Scientist: The target is a carbohydrate esterase family 16 protein from Trichoderma: MPTWLAESHLASAHSPHEKFYTGSADDTLYAMWIGVNDIGKKNIFIDSQTPGTSLTTFTDCVFTTFDRIYKNGGRKFVLMNVPPLELHPIYATPENKGVPPGTPDWPNKPSNLTEVSFKMYEYTTAVNEIFKFQVPFQQHVAKRYPGAKWAIYDVNSLFKDIHRNPQKYLNGTTPLDVLDFIHHCEAGAANLAQNFMDVINGESKFATYW

The starting design is a 67-residue minibinder: SDSFIEAILIRIYRNDDGDFVVEFRVSGDSENVPFFFSGFFPESLPPLFDFLASLFFRFLKDRRRRR

Backbone model:
Amino acid sequence: MPTWLAESHLASAHSPHEKFYTGSADDTLYAMWIGVNDIGKKNIFIDSQTPGTSLTTFTDCVFTTFDRIYKNGGRKFVLMNVPPLELHPIYATPENKGVPPGTPDWPNKPSNLTEVSFKMYEYTTAVNEIFKFQVPFQQHVAKRYPGAKWAIYDVNSLFKDIHRNPQKYLNGTTPLDVLDFIHHCEAGAANLAQNFMDVINGESKFATYW
Amino acid sequence: SDSFIEAILIRIYRNDDGDFVVEFRVSGDSENVPFFFSGFFPESLPPLFDFLASLFFRFLKDRRRRR
């Protein structure tokens, strides 16, 4: 790695094999999972949000929440990012088993399901990219949280890996549709929990640390 | 604004007796909902997996039924 990149405040500072959460008396961990409903079909996605609200004011509120956790003594943070909602039946293409327009939950859903799915892909990608760069910026450039340590738990990539490799994560006979992927509550919950444990142990391939 | 439509917050710490304590809340208001107490985990983080799996299962199940 070039010296200038290793000295970048955007580079991960975590050493391999080091536990993220130590379990010591002074080591309280705070994790937050957020964004699904805030960017979704009853809010920003259909422009029904409070005026002045956008993807960036939403992400600003995430860091305002961590400001309050920090003020109350929090020093170990896990931010769980937005899952791939473009694969959720509400937003998916027909090829990914997306629900057609006109359901009671979304009566005036747009008919171009490819455009619906791409828009949600853009929103989830934009929010997750903001998290990816804002965490190291706020921590190491702005020095907003002196002494704090961060993990981003990349739930988005985990669920994409499950979607693309169901035999690795599911019982190998489970159908490969989006309803099973996101709505397979037992298998999804178990994988999310196992990788959460791996994140706090410093061992997850779906984590980045600062 | 510090209000969200939905957030899951999890807090993990060791109490004065040396037990792991896991608390959570689900709220659109980051300050006004108390943490739910979840349990003590006196020995190790392996019992934490079963708690987390149960928490995430309930959360995913609720979203499926509402969707």

Where does it sit?

Colleague: Its first strand pairs with the target's strand from L29 to W33. Its helix lies against the target's A189, A193, F196 and M197, while binder F4 rests among target I34, D38, F58, C61 and V62. All structures and binding outcomes here come from a prediction model rather than from measurement.

Scientist: With that as the baseline, what do the mutations R11A, L52F and F56M do?

Colleague: They are predicted to impair binding severely. Originally R11 lies against target T28 and Y30, while L52 and F56 share target A193 and F196. The candidate has no reliable placement, so I can only suspect that reshaping this hydrophobic patch, trimming R11, or both spoil the fit.

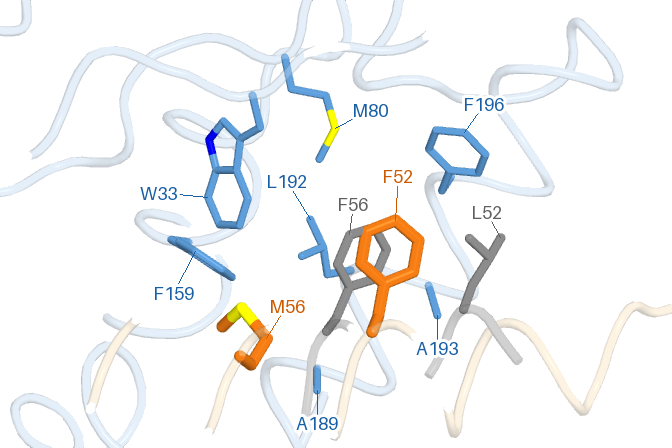
F56M and L52F near target W33, M80, A193 and F196, with old side chains gray, new ones orange and target residues blue. These views use one predicted model apiece and draw its polar contacts as dashes; the text follows the consensus of the predictions, so the two can differ.

Scientist: What about S3P, L45Q and R63L?

Colleague: Predicted binding is essentially unchanged, so the baseline stays. Position 3 has no stable contact either way, and Q45 meets target M197 as leucine does. Position 63 moves from target V36 to H88 and I182, while binder F4 loses part of its pocket.

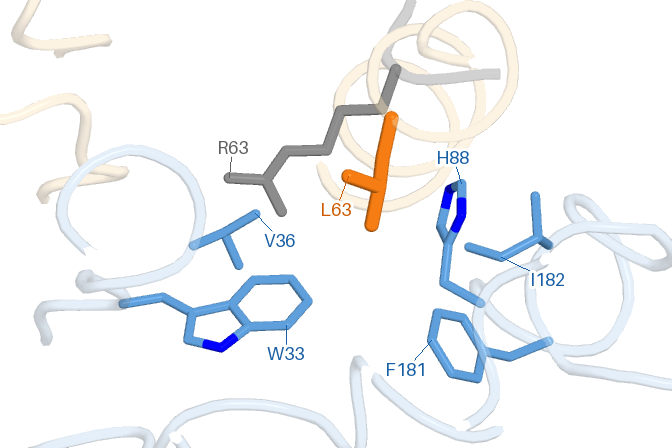
R63L near target V36, H88 and I182.

Scientist: And L48I, R63L and R67L?

Colleague: This candidate is predicted to improve binding greatly and becomes the baseline. I48 keeps target M197 and L63 keeps target V36. Where R67 reaches only target I90, leucine also covers H88 and P89. A nonpolar side chain plausibly suits those rings and the isoleucine, though the mutations share the credit.

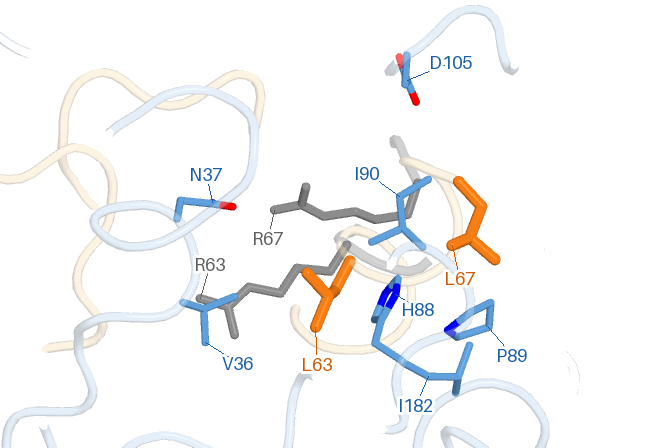
R67L and R63L near target V36, H88, P89 and I90.

Scientist: How do F4L, R64L and L67K fare?

Colleague: They are predicted to impair binding sharply. L4 gives up the phenylalanine's pocket and only grazes target D38, and K67 leaves the target's H88 to I90 patch. L64 trades target I182 and H183 for H88, F181 and C185, which apparently cannot offset the lost packing at both ends of the binder.

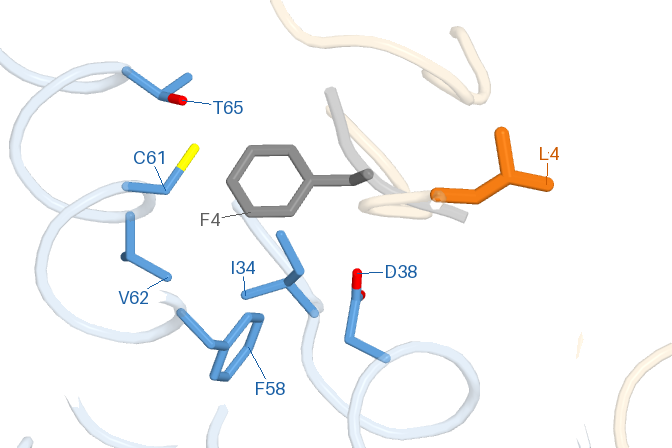
F4L near target I34, D38, F58, C61 and V62.

Scientist: Suppose we take F4Y, I8L and F49R.

Colleague: That is predicted to impair binding. Y4 lies on target N37 instead of in the pocket, perhaps because its hydroxyl fits poorly there, and binder I5 loses its hydrogen bond to target D38. L8 preserves the pairing with target W33. R49 exchanges target A190 for M197 and hydrogen bonds to Q194, without rescuing the candidate.

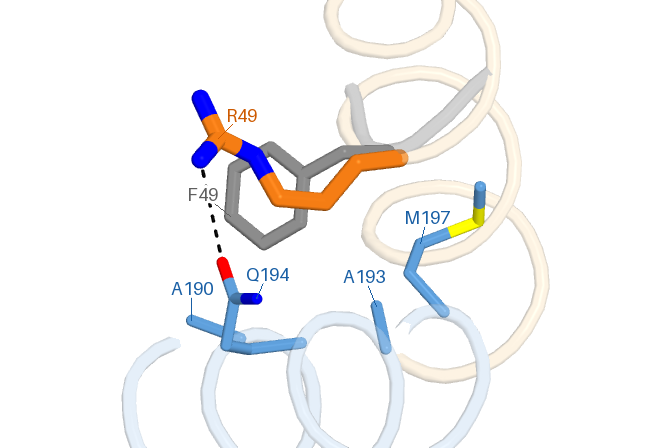
F49R near target A190, A193, Q194 and M197.

Scientist: What happens with L9F, I10T and I48Q?

Colleague: The model expects them to impair binding heavily, and the binder shifts. F9 adds target T65 to M32. T10 keeps its backbone bond to target A31 but loses F196, and Q48 lets go of target M197. Making two hydrophobic contact residues polar is a likely cause.

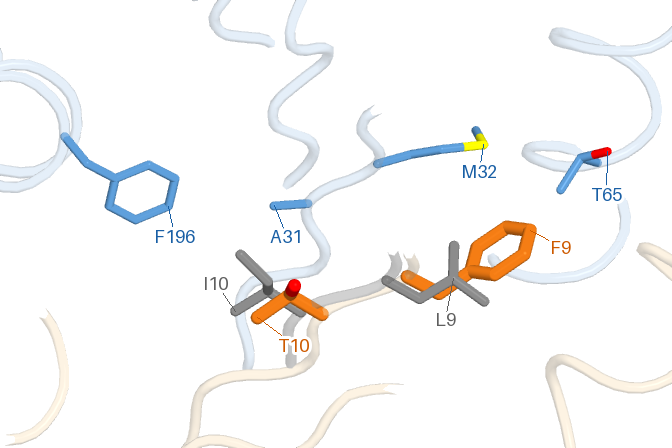
I10T and L9F near target A31, M32, T65 and F196.

Scientist: And F4R, I48S and A53L?

Colleague: These are predicted to impair binding substantially, again with a shift. Charged R4 abandons the mostly nonpolar pocket, and small, polar S48 no longer reaches target M197. A53 only skims target A189, A190 and A193, and the bulkier leucine finds no lasting contact.

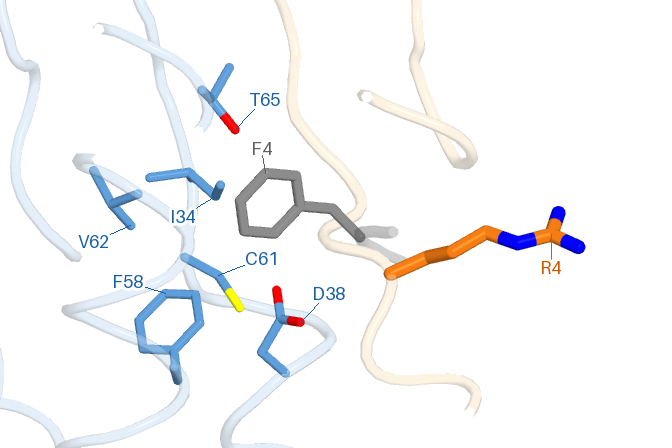
F4R near target I34, D38, F58 and V62.

Scientist: What of E31R, A53G and L63R?

Colleague: Together they are predicted to impair binding. Reversing the charge at binder position 31 removes a salt bridge to target K42. R63 merely brushes target H88, whereas leucine sits on V36, and G53 remains marginal. Either loss could matter, as could glycine's tendency to loosen a helix.

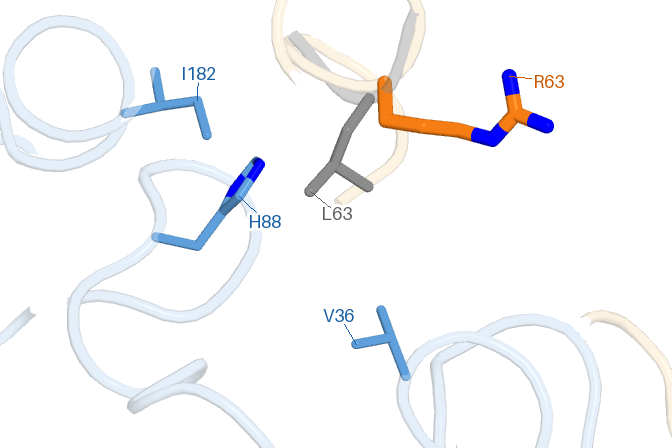
L63R near target V36, H88 and I182.

Scientist: How about S30H, L45I and L63I?

Colleague: The prediction is that they impair binding considerably. H30 loses serine's faint contact with target N37, position 45 moves from target Y21 to M197, and I63 stays on target V36. Binder D2 also loses its salt bridge to target R68. These modest changes don't explain so large a drop.

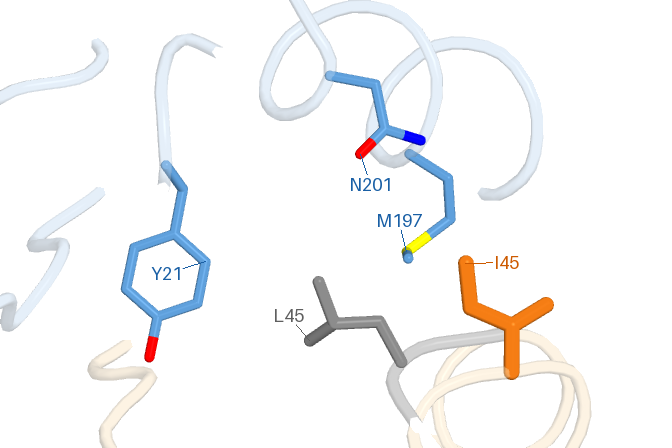
L45I near target Y21 and M197.

Scientist: What do A7M, F49I and R64E give?

Colleague: They are predicted to improve binding, making this the baseline. The longer M7 keeps target I34 and adds M32, which binder L9 releases. I49 holds target A193 and Q194 and swaps A190 for M197. E64 leaves target I182 and H183 and hardly touches anything. Better nonpolar packing at 7 or 49 may be responsible, but neither is isolated.

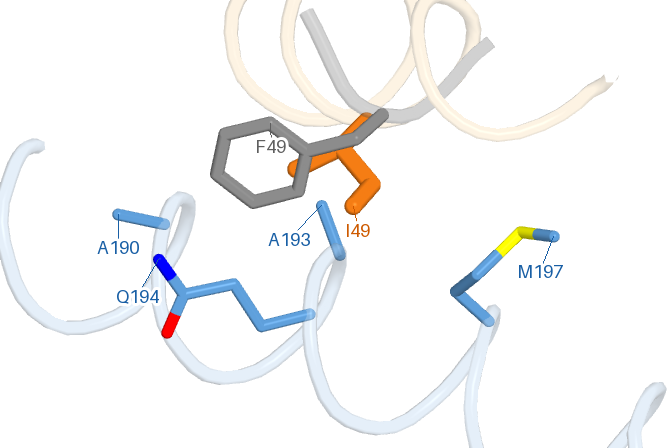
F49I near target A190, A193, Q194 and M197.

Scientist: And I10M, I12W and L63W?

Colleague: They are predicted to impair binding severely. M10 keeps target A31 and F196, W12 extends to target M197 and I200, and W63 reaches target W33 and P83. Meanwhile binder F4 loses target I34, D38 and F58. The added bulk may stop the rest of the binder from seating properly.

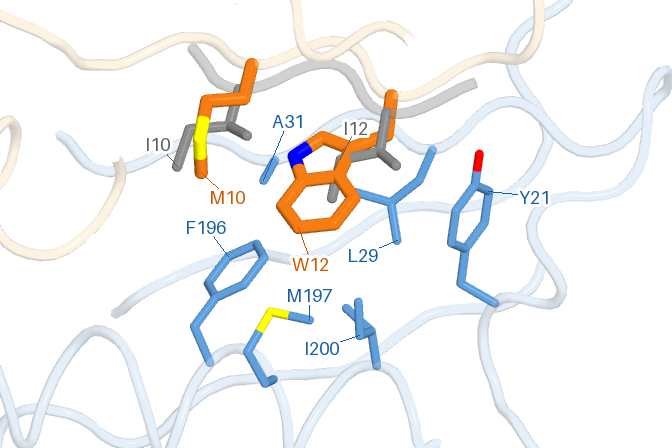
I12W and I10M near target Y21, L29, A31, F196 and I200.

Scientist: What follows from F4G, I5M and F20Y?

Colleague: This set is predicted to impair binding greatly. Glycine has no side chain to fill the pocket. M5 moves from target N37, D38 and N43 onto I34, F58 and C61, apparently an incomplete substitute for the ring. Y20 keeps target Y21 but loses G23.

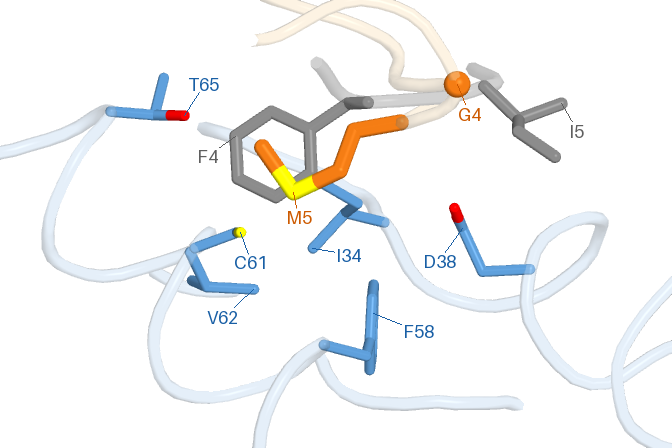
I5M and F4G near target I34, D38, F58 and C61, with the old binder laid onto the new pose.

Scientist: What about R11W, R14Y and F57Y?

Colleague: The model expects this candidate to impair binding sharply. W11 still lies on target T28 and Y30 but lacks arginine's hydrogen bond to Y30. Y14 settles onto target Y21 and G23, which binder F20 loses, and the salt bridge to target K42 disappears. Y57 gains a hydrogen bond to target E186, seemingly too little compensation.

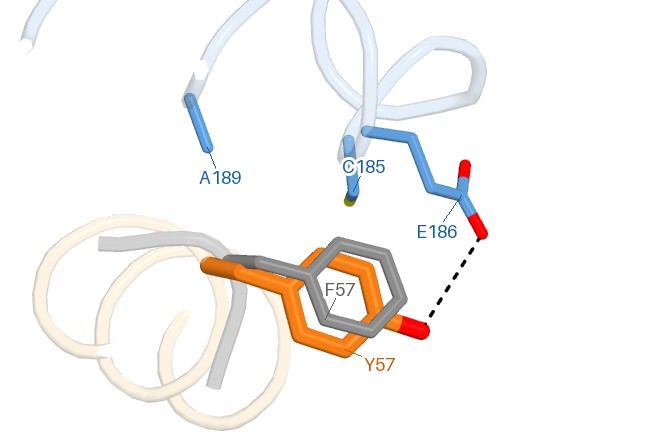
F57Y near target C185, E186 and A189.

Scientist: And I5M, L45Q and R66N?

Colleague: Predicted binding holds about level, and the baseline stands. With F4 present, M5 reproduces isoleucine's contacts, which suggests the earlier drop owes more to F4G or F20Y. Q45 keeps target M197 but not Y21, and N66 loses arginine's hydrogen bonds to target N37 and K41, at no evident net cost.

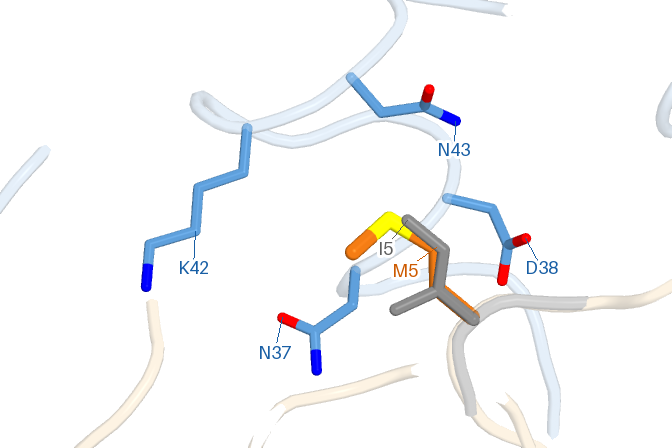
I5M near target N37, D38 and N43.

Scientist: How do F37R, I49R and F57L fare?

Colleague: They are predicted to impair binding. Binder position 37 has no stable target contact either way. R49 adds a hydrogen bond to target Q194, and L57 adds target A189 to C185 and E186. Farther off, binder F4 loses much of its pocket, which the local contacts don't explain.

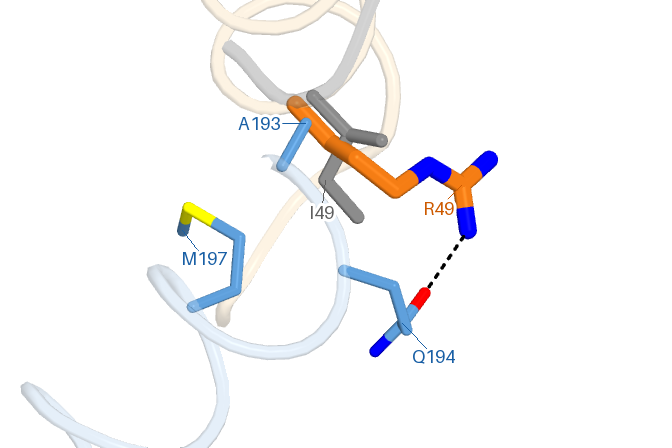
I49R near target A193, Q194 and M197.

Scientist: Which design comes out best?

Colleague: The one carrying A7M, L48I, F49I, R63L, R64E and R67L. It has a confidently modelled interface and is predicted to bind far better than the start: SDSFIEMILIRIYRNDDGDFVVEFRVSGDSENVPFFFSGFFPESLPPIIDFLASLFFRFLKDLERRL

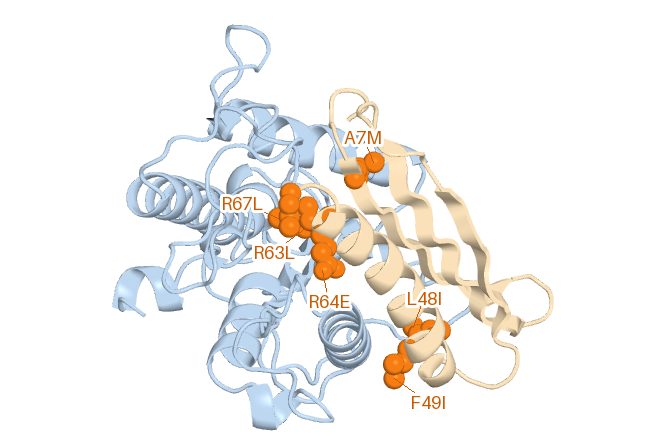
The final complex, with the target pale blue, the binder pale orange and side chains that differ from the start as orange spheres.

Scientist: So what does this target want from a binder?

Colleague: The predictions favor a strand whose positions 8, 10 and 12 pair with target W33, A31 and L29, using isoleucine-sized side chains, with methionine at 7 and arginine at 11. They favor phenylalanine at 4 in the pocket around target F58, since every candidate replacing it does worse, though always alongside other mutations.

On the helix, they favor hydrophobic residues at 48, 49, 52 and 56 against the target's A189 to M197 face. Leucines at 63 and 67 suit target V36 and H88 to I90, and glutamate at 31 complements target K42. Binder positions 5, 45 and 66 appear to have some latitude.

They argue against polar residues at 10 or 48, arginine at 49, positive charge at 63 or 67, and tryptophans added just to enlarge the interface. A new contact seems a poor trade when it comes with the loss of existing hydrophobic packing.